What makes a better binder for an immunity protein 30 domain?

The target is an Immunity protein 30 domain-containing protein from Gammaproteobacteria; the binder is an antibody Fv, with each chain numbered sequentially.

Target sequence: MSLVEQLKSVDRGKFKGVEHYKPSDVAPVLIALVDLDDESCNENIYNQALFAIGNNHGGTYYLAFQEALNFILISAVEGSSEVSRSCALEMLTDIHCAFVPELTQEIFHLYDKLQSDVKKEVKEFYPKLLELADLKDESQRNRKLACDLIEFIRDPEC

Starting design, VH and VL: VH: QVQLQQWGAGLLKPSETLSLTCAVYGGSLRFFSWSWIRQPPGKGLEWIGEIDDSGSTNYNPSLKSRVTISVDTSKNQFSLKLSSVTAADTAVYYCARALGKGPNRRFRNWGQGTLVTVSS VL: DVVMTQSPLSLPVTPGEPASISCRSSQSLVDSNGISYLDWYLQKPGQSPQLLIYLALKRASGVPDRFSGSGSGTDFTLKISRVEAEDVGVYYCMQTLQSPYTFGQGTKVEIK

Predicted structure:
């Protein structure tokens, strides 16, 4: 099953979500992000992606986001354009350093596990970030973003 | 390890402008929010304001007319200016890195503090 | 502004015994997401403040497990299960739900 098919196969409607969670938004916007090739539209798709996986105003991510995290990780390396890879790298930085879980009271006991699992998955991507940071065919901007994320992964406070 | 080091003039006369600089070592200004917080001698902490890496600022309304916070990304530094000082502005001033976004603010890294005394 | 009120303001303690500090806010610190935006800081003598607890409940990295936070809404507590000599200093709660961010008056913890 392709990565896109795996992303689409998850029934996000069964996850308990907060008021603004729209499960039907997640797969379409993440697919649009990886296929992004119009620089004039990248900020709009980026913001839509952050609002699909969480609440960008509050710096939060939803429980169902974890099922899409691998898609974003792979998009940072294999996204179709420089811009799509930039957006994935910037999302990962927000997720790792700034965002926290947003959970209803009924499932708030999952908070620590969700956060630690998300951070662990991003940290396990570290060897790929090292490769990306030195990749001569990759843009200077994206090599810098990879270096920044490497720095943030090493920061015990993030 | 991210470390913040701060400096600036420690003795001012009334009506002068307080000017402090905070340098960031072992990390980048990018992405995070950066604050100034002060503590009058023997008293509690007061948040002065913050700046993000885009240059967007948010100031304590009690000080807003006199406060300017700036960032210099080329030097990896941010600064505080507080105009028209009086004796009430005597305090230890701290710079700090805030982790998080929106209301999810936590001041994880602090500078060493700078005592600024405004003479009478 | 959100007013943060700590109790007690002075707390003499005996090493090895528990300690408890209360913080009350003038407004609820819970947003629609169920998260309370309340932090706890310790300022040891002659030092800068250091983060202990964030989001009311979460221990910051490197903070010993004898420190715990509890509470929601307007009433919050910091507990130290077994006070050690290195725990002396002034403890502050702080809210970040609304700008300006505001601190409590501080609770001075001393060994008696």
């Amino acid at each position: 099953m392709s990565l896109v098919e795996q992303l689409k196969s998850v029934d996000r409607g069964k996850f308990k979500g907060v008021e603004h969670y729209k499960p039907s938004d997640v797969a379409p916007v993440l697919i649009a992000l990886v296929d992004l090739d119009d620089e004039s539209c990248n900020e709009n798709i980026y913001n839509q992606a952050l609002f699909a996986i969480g609440n960008n105003h509050g710096g939060t991510y939803y429980l169902a986001f974890q099922e899409a995290l691998n898609f974003i990780l792979i998009s940072a390396v294999e996204g179709s354009s420089e811009v799509s890879r930039s957006c994935a790298l910037e999302m990962l930085t927000d997720i790792h350093c700034a965002f926290v879980p947003e959970l209803t009271q009924e499932i708030f006991h999952l908070y620590d596990k969700l956060q630690s699992d998300v951070k662990k998955e991003v940290k396990e991507f570290y060897p790929k970030l090292l490769e990306l940071a030195d990749l001569k065919d990759e843009s200077q901007r994206n090599r810098k973003l990879a270096c920044d994320l490497i720095e943030f992964i090493r920061d015990p406070e993030c | 390890q991210v470390q913040l080091q701060q400096w600036g003039a420690g003795l001012l006369k009334p009506s002068e402008t307080l000017s402090l600089t905070c340098a960031v070592y072992g990390g980048s200004l990018r992405f995070f929010s950066w604050s100034w917080i002060r503590q009058p001698p023997g008293k509690g902490l007061e948040w002065i304001g913050e700046i993000d890496d885009s240059g967007s600022t948010n100031y304590n309304p009690s000080l807003k007319s006199r406060v300017t916070i700036s960032v210099d990304t080329s030097k990896n530094q941010f600064s505080l200016k507080l105009s028209s000082v009086t004796a009430a502005d005597t305090a230890v001033y701290y710079c700090a890195r805030a982790l998080g976004k929106g209301p999810n603010r936590r001041f994880r890294n602090w500078g060493q503090g700078t005592l600024v005394t405004v003479s009478s | 502004d959100v007013v943060m009120t700590q109790s007690p303001l002075s707390l003499p303690v005996t090493p090895g015994e528990p300690a408890s500090i209360s913080c009350r806010s003038s407004q609820s610190l819970v947003d629609s997401n169920g998260i309370s935006y309340l932090d706890w800081y310790l300022q040891k003598p002659g030092q800068s403040p250091q983060l202990l607890i964030y989001l009311a409940l979460k221990r910051a990295s490197g903070v010993p497990d004898r420190f715990s936070g509890s509470g929601s809404g307007t009433d919050f507590t910091l507990k130290i299960s077994r006070v050690e000599a290195e725990d002396v200093g002034v403890y502050y709660c702080m809210q970040t739900l609304q700008s300006p961010y505001t601190f409590g008056q501080g609770t001075k913890v001393e060994i008696k």

Nothing here was measured in a laboratory: the structures, and every effect on binding, are model predictions.

1. VL Thr96 lies in CDR-L3 and makes no steady contact with the target in the starting design, which is the current lead. What happens when a greasier side chain takes its place, through the mutation Thr96Leu?
Result: The variant ranks about the same, so the lead stays. Leu96 also finds no steady partner on the target. Contacts shift elsewhere: VH Lys101 loses its salt bridge with target Asp94, while VL Ile35 now packs against target Phe108. With no direct contact before or after, a small effect is unsurprising, though the distant shifts are not explained.

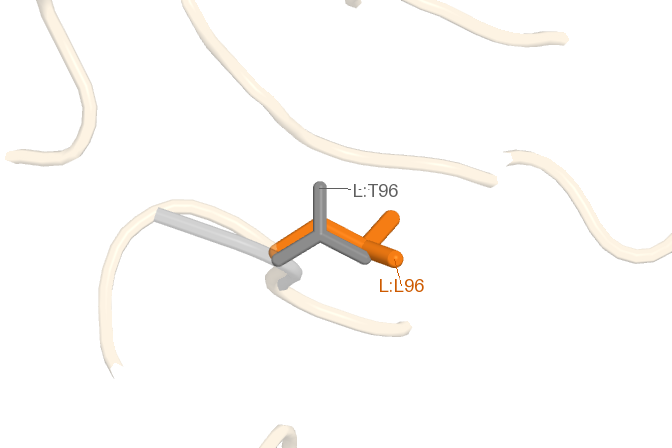
VL Thr96Leu, with the old binder laid onto the new pose; the old side chain is gray and the new one orange, and no residue of the target, which would be blue, is close enough to be drawn. Only one of the repeated predictions is pictured each time, with dashes for its possible hydrogen bonds; the text counts only contacts that most of the models share.

2. Two CDR-H3 residues change together: Gly100Arg and Asn104Arg, both in VH. Gly100 lies lightly against target Cys97 and Ala98. The Asn104 side chain hydrogen-bonds to the backbone of Ala98 and rests on Val100. Can this part of the loop take two long, positive side chains?
Result: The variant ranks far worse, and the lead is kept. The model cannot place the altered binder on the target with confidence, so there are no new contacts to read. A likely reason is bulk, since arginine is far larger than glycine, but the pair does not show which mutation matters more.

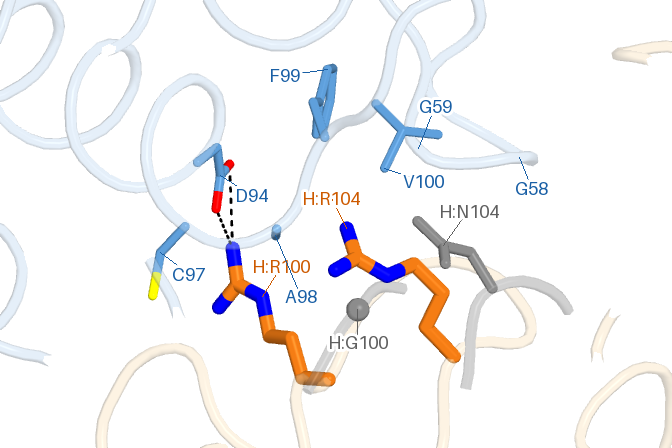
VH Gly100Arg and Asn104Arg near target Gly58, Gly59, Asp94, Cys97, Ala98, Phe99 and Val100.

3. Now one mutation falls in each chain: VH Arg106Pro in CDR-H3 and VL Leu55Glu in CDR-L2. Arg106 only grazes target Cys97 and Val100, whereas Leu55 packs against Val100. Does the interface tolerate a rigid residue in one loop and an acid in the other?
Result: It ranks far worse than the current lead, which is unchanged. Again no dependable placement emerges. Glutamate is a poor replacement for leucine beside a greasy valine, which may contribute; proline's share cannot be separated from it.

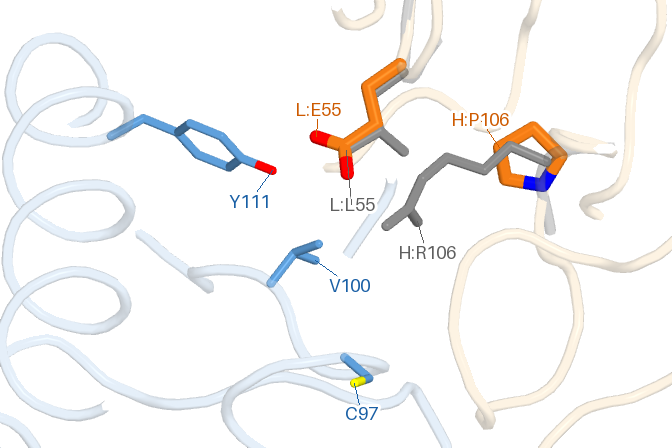
VH Arg106Pro and VL Leu55Glu, with the variant laid onto the earlier design's pose, near target Cys97, Val100 and Tyr111.

4. VH Gly102, in CDR-H3, has only a light touch on target His57. What does a negative side chain do there, in the mutation Gly102Asp?
Result: About the same rank, and no change of lead. Asp102 makes light contact with His57 and Gly58. Meanwhile VH Asn104 loses both its hydrogen bond to the Ala98 backbone and its packing on Val100. Those losses might have been expected to hurt, so the contacts do not account for the tie.

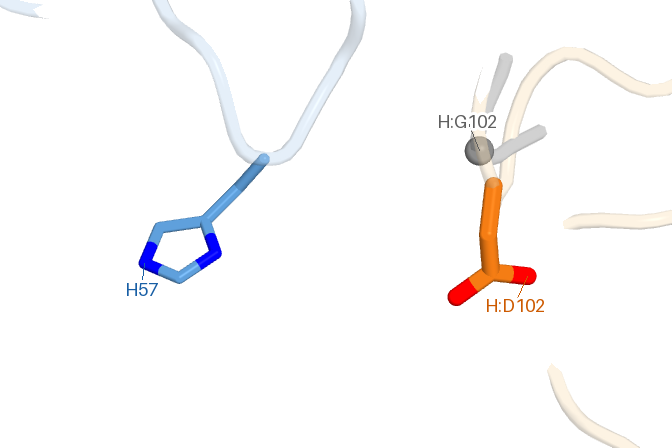
VH Gly102Asp near target His57.

5. VH Arg97, in CDR-H3, forms salt bridges with target Asp155 and Glu157. VL Ser61, in CDR-L2, brushes target Pro156. Suppose the charge is reversed at one and an aromatic ring added at the other, by Arg97Glu and Ser61Phe. Where does the balance fall?
Result: Neither gain nor loss is clear: the variant ranks about the same, and the lead holds. Glu97 has no steady contact, as expected for an acid facing acids. Phe61 packs on Pro156 and Glu157, and VH Arg108 picks up a salt bridge with Asp155. These gains may offset the loss of Arg97, but the two mutations were not tried apart.

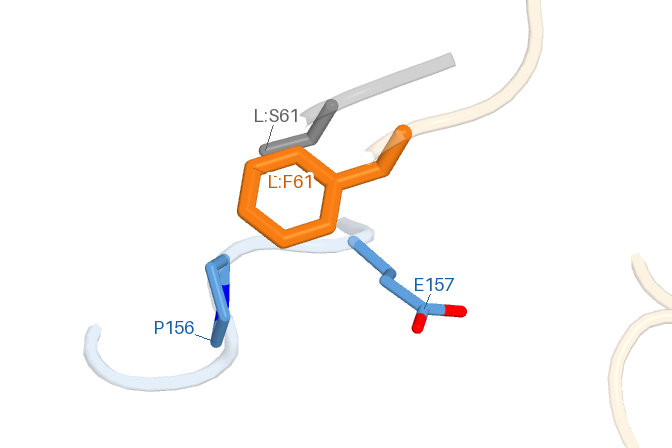
VL Ser61Phe near target Pro156 and Glu157.

6. VL Leu55 still packs on target Val100 in the current lead. What if this position alone becomes positive and longer, through Leu55Arg?
Result: The variant ranks worse, leaving the lead in place. The model gives no trustworthy position for the binder. As with glutamate at this position, a likely problem is swapping a greasy side chain for a charged one beside valine.

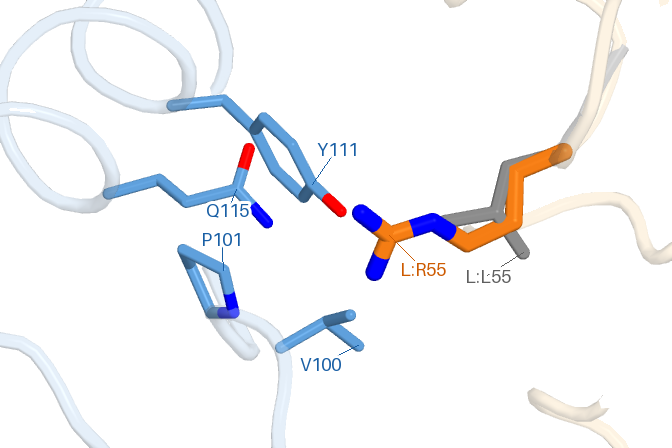
VL Leu55Arg, with the variant laid onto the earlier design's pose, near target Val100, Pro101, Tyr111 and Gln115.

7. VH Phe32, in CDR-H1, packs on target Phe152 and Cys158. Does this spot need an aromatic ring, or will the smaller, still greasy side chain of Phe32Leu serve?
Result: This variant ranks far better and becomes the current lead. Leu32 settles against Cys97, Ala98 and Phe152. VH Asn104 now hydrogen-bonds to the backbone of Gly58 instead of Ala98. The likely reason is that leucine's smaller size suits this greasy patch better.

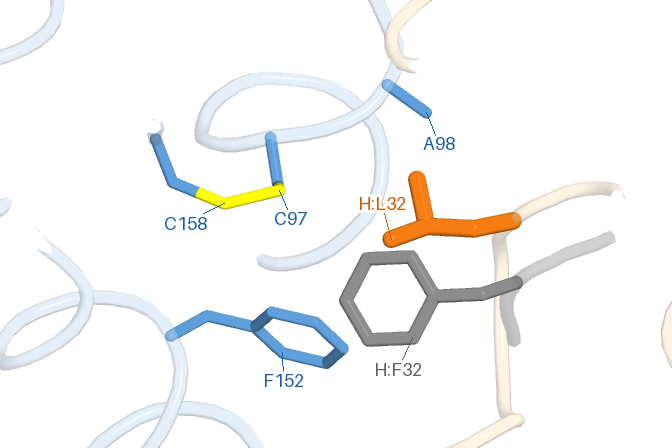
VH Phe32Leu near target Cys97, Ala98, Phe152 and Cys158.

8. In the new lead, the VH Asn104 side chain hydrogen-bonds to the Gly58 backbone and the residue packs on Val100. VL Tyr54, a framework residue, packs on target Tyr111. What follows from shortening both, with Asn104Thr and Tyr54Asn?
Result: Ranked against the lead, the pair is worse and is not carried forward. Thr104 still makes contacts, packing on Gly59 and Val100 and hydrogen-bonding to the Ala98 backbone. Asn54 has no steady contact. Loss of the aromatic packing on Tyr111 is a plausible cause, but the threonine cannot be cleared of blame.

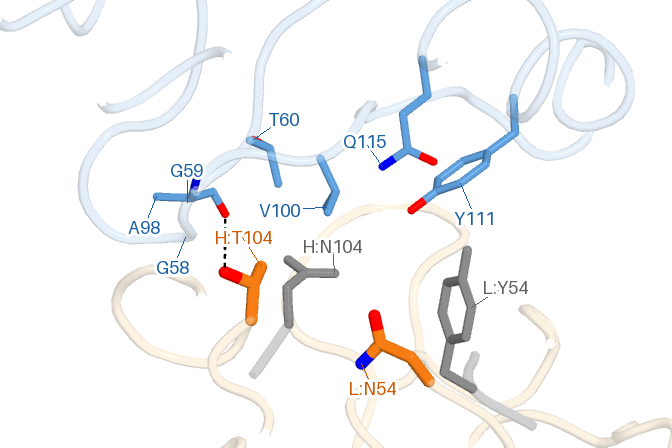
VH Asn104Thr and VL Tyr54Asn near target Gly58, Gly59, Thr60, Ala98, Val100, Tyr111 and Gln115.

9. VH Lys101, in CDR-H3, packs on target Gly59 and Phe99 and forms a salt bridge with Asp94. Could an aromatic side chain, Lys101Phe, do the job through packing alone?
Result: Far worse is the ranking, and the lead stands. Phe101 does pack, on Asn56, Gly59 and Phe99, yet VL Ile35 and Tyr54 lose their packing on Phe108 and Tyr111. The likely reason is that phenylalanine cannot replace lysine's charge and hydrogen-bonding ability among polar neighbors.

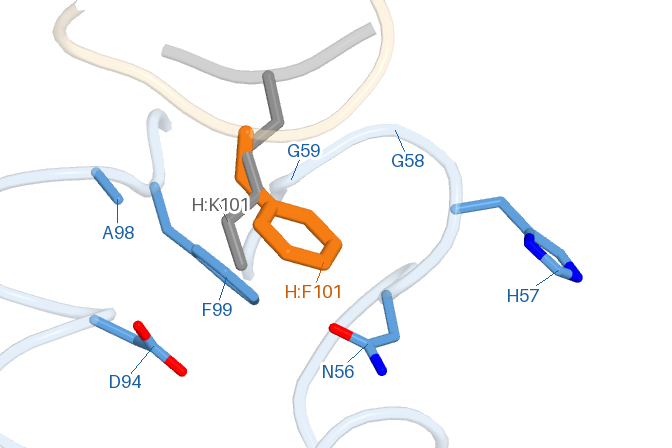
VH Lys101Phe near target Asn56, His57, Gly58, Gly59, Asp94, Ala98 and Phe99.

10. Two VL residues change: Gly34Pro in CDR-L1 and Tyr54Arg in the framework. Gly34 lightly meets target Gln105, while Tyr54 packs on Tyr111. Is extra surface at one worth a charge at the other?
Result: The pair ranks worse, so the lead is retained. Pro34 gains packing on Thr104 and Gln105, but Arg54 has only slight contact with Val100 and Gln115. The backbone hydrogen bond between VL Asn33 and Gln105 disappears. Losing the tyrosine's aromatic packing may again matter, though the proline could share the cost.

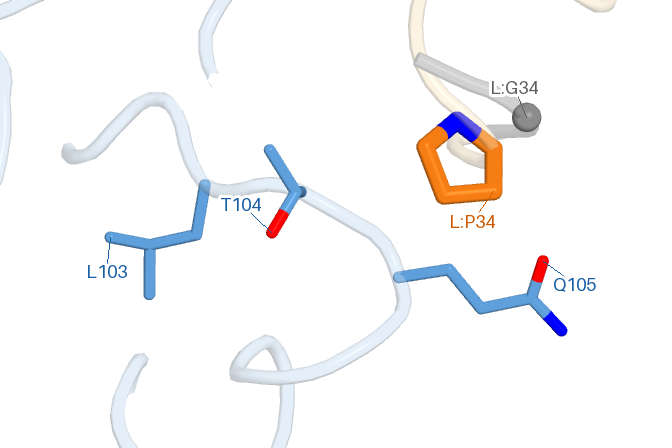
VL Gly34Pro near target Leu103, Thr104 and Gln105.

11. VH Phe31, in CDR-H1, packs on target Glu90, Thr93 and Phe152. VH Asn109, in CDR-H3, lies lightly against Glu157. Can polar and positive side chains stand in, as Phe31Gln and Asn109Lys?
Result: Rank barely moves: the variant is about the same, and the lead remains. Gln31 packs on Thr93 and hydrogen-bonds to Asp94 and the backbone of Glu90. Lys109 forms a salt bridge with Glu157. New polar contacts may compensate for lost ring packing, but the pair hides each mutation's own effect.

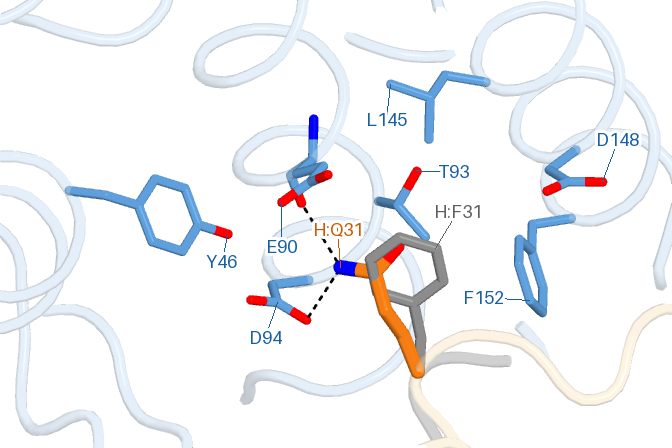
VH Phe31Gln near target Tyr46, Glu90, Thr93, Asp94, Leu145, Asp148 and Phe152.

12. In VH CDR-H3, Gly100 has slight contact with target Cys97 and Ala98, and Arg106 with Val100 and Tyr111. What if the first grows without gaining charge and the second shrinks, by Gly100Gln and Arg106Ser?
Result: The current lead survives, because this variant ranks far worse. No reliable placement on the target is found. Added bulk at Gly100 is a plausible cause, as glutamine is much larger than glycine, but the loss of Arg106 is not ruled out.

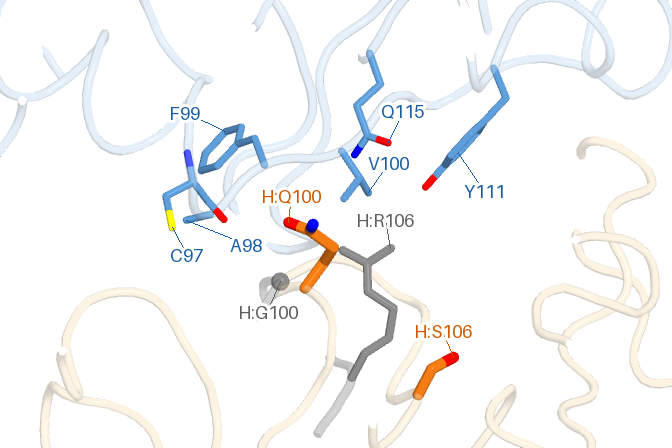
VH Gly100Gln and Arg106Ser near target Cys97, Ala98, Phe99, Val100, Tyr111 and Gln115.

13. VL Thr96, in CDR-L3, has no steady contact in the current lead either. With Leu32 now in VH, how does Thr96Leu fare?
Result: Here it ranks worse, and the lead does not change. Leu96 still has no steady contact. VL Tyr54 loses its packing on target Tyr111, while VH Arg108 gains packing on Glu157. Why the same mutation was neutral in the starting design is not explained by these contacts.

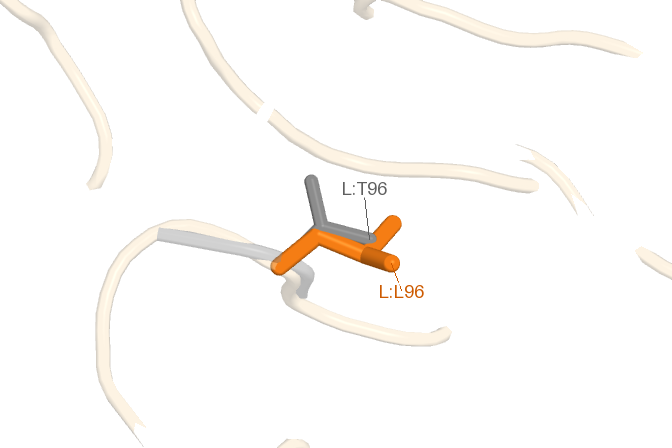
VL Thr96Leu in the design carrying VH Leu32; no target residue is close enough to be drawn.

14. VH Arg106, in CDR-H3, lightly touches target Val100 and Tyr111; VL Ser99, in CDR-L3, touches nothing steadily. What comes of keeping the positive charge at one and adding a negative charge at the other, with Arg106Lys and Ser99Asp?
Result: The pair ranks better and becomes the current lead. Lys106 grazes only Val100, and Asp99 has no steady contact. Elsewhere, the VH Ser28 backbone hydrogen-bonds to Glu151, and Phe31 adds packing on Asp148. Lys101 packs on Gly58 but loses its salt bridge with Asp94. The direct contacts do not explain the gain, nor which mutation brings it.

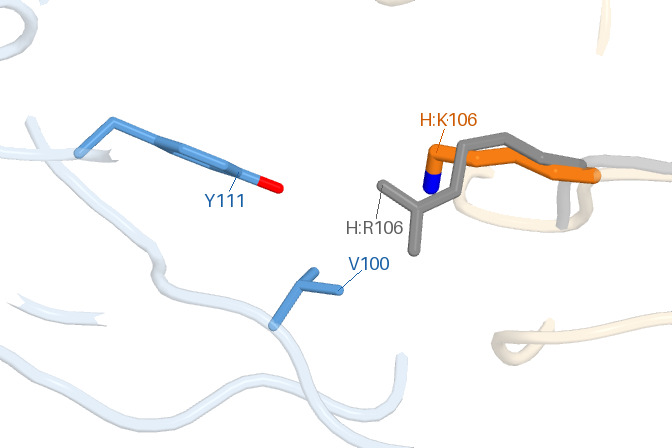
VH Arg106Lys near target Val100 and Tyr111.

The overall best is therefore the starting design with VH Phe32Leu and Arg106Lys and VL Ser99Asp. It ranks far better than the start.

Final design, VH and VL: VH: QVQLQQWGAGLLKPSETLSLTCAVYGGSLRFLSWSWIRQPPGKGLEWIGEIDDSGSTNYNPSLKSRVTISVDTSKNQFSLKLSSVTAADTAVYYCARALGKGPNRKFRNWGQGTLVTVSS VL: DVVMTQSPLSLPVTPGEPASISCRSSQSLVDSNGISYLDWYLQKPGQSPQLLIYLALKRASGVPDRFSGSGSGTDFTLKISRVEAEDVGVYYCMQTLQDPYTFGQGTKVEIK

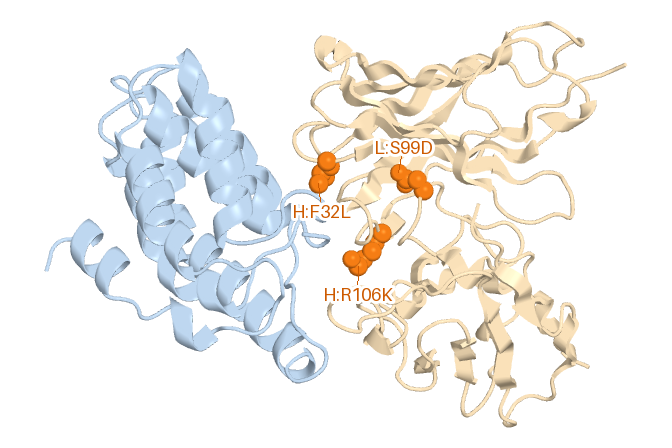
The whole final complex, with the target pale blue, the binder pale orange, and the side chains that differ from the start shown as orange spheres.

What does this target want from a binder? In VH, the predictions favor a compact, greasy residue at 32, against Cys97 and Phe152 of the target. They favor lysine over phenylalanine at 101, where it hydrogen-bonds to Asn56 in the final model; its salt bridge with Asp94 seems dispensable. Glycine at 100 looks safest, since both larger replacements ranked far worse, though always with a second mutation. Position 31 may accept either packing or polar contacts.

In VL, leucine at 55 suits the greasy surface near Phe108 and Tyr111, and charge there is best avoided. Tyrosine at 54 is worth keeping, with some doubt because both replacements came in pairs. Basic residues have natural partners in the target's acids: in the final model, VH Arg30 pairs with Asp148, VH Arg97 with Asp155, VH Arg108 with Glu157 and VL Lys58 with Asp112. Yet the tie with Glu97 warns that one such pair may be replaceable when contacts form elsewhere.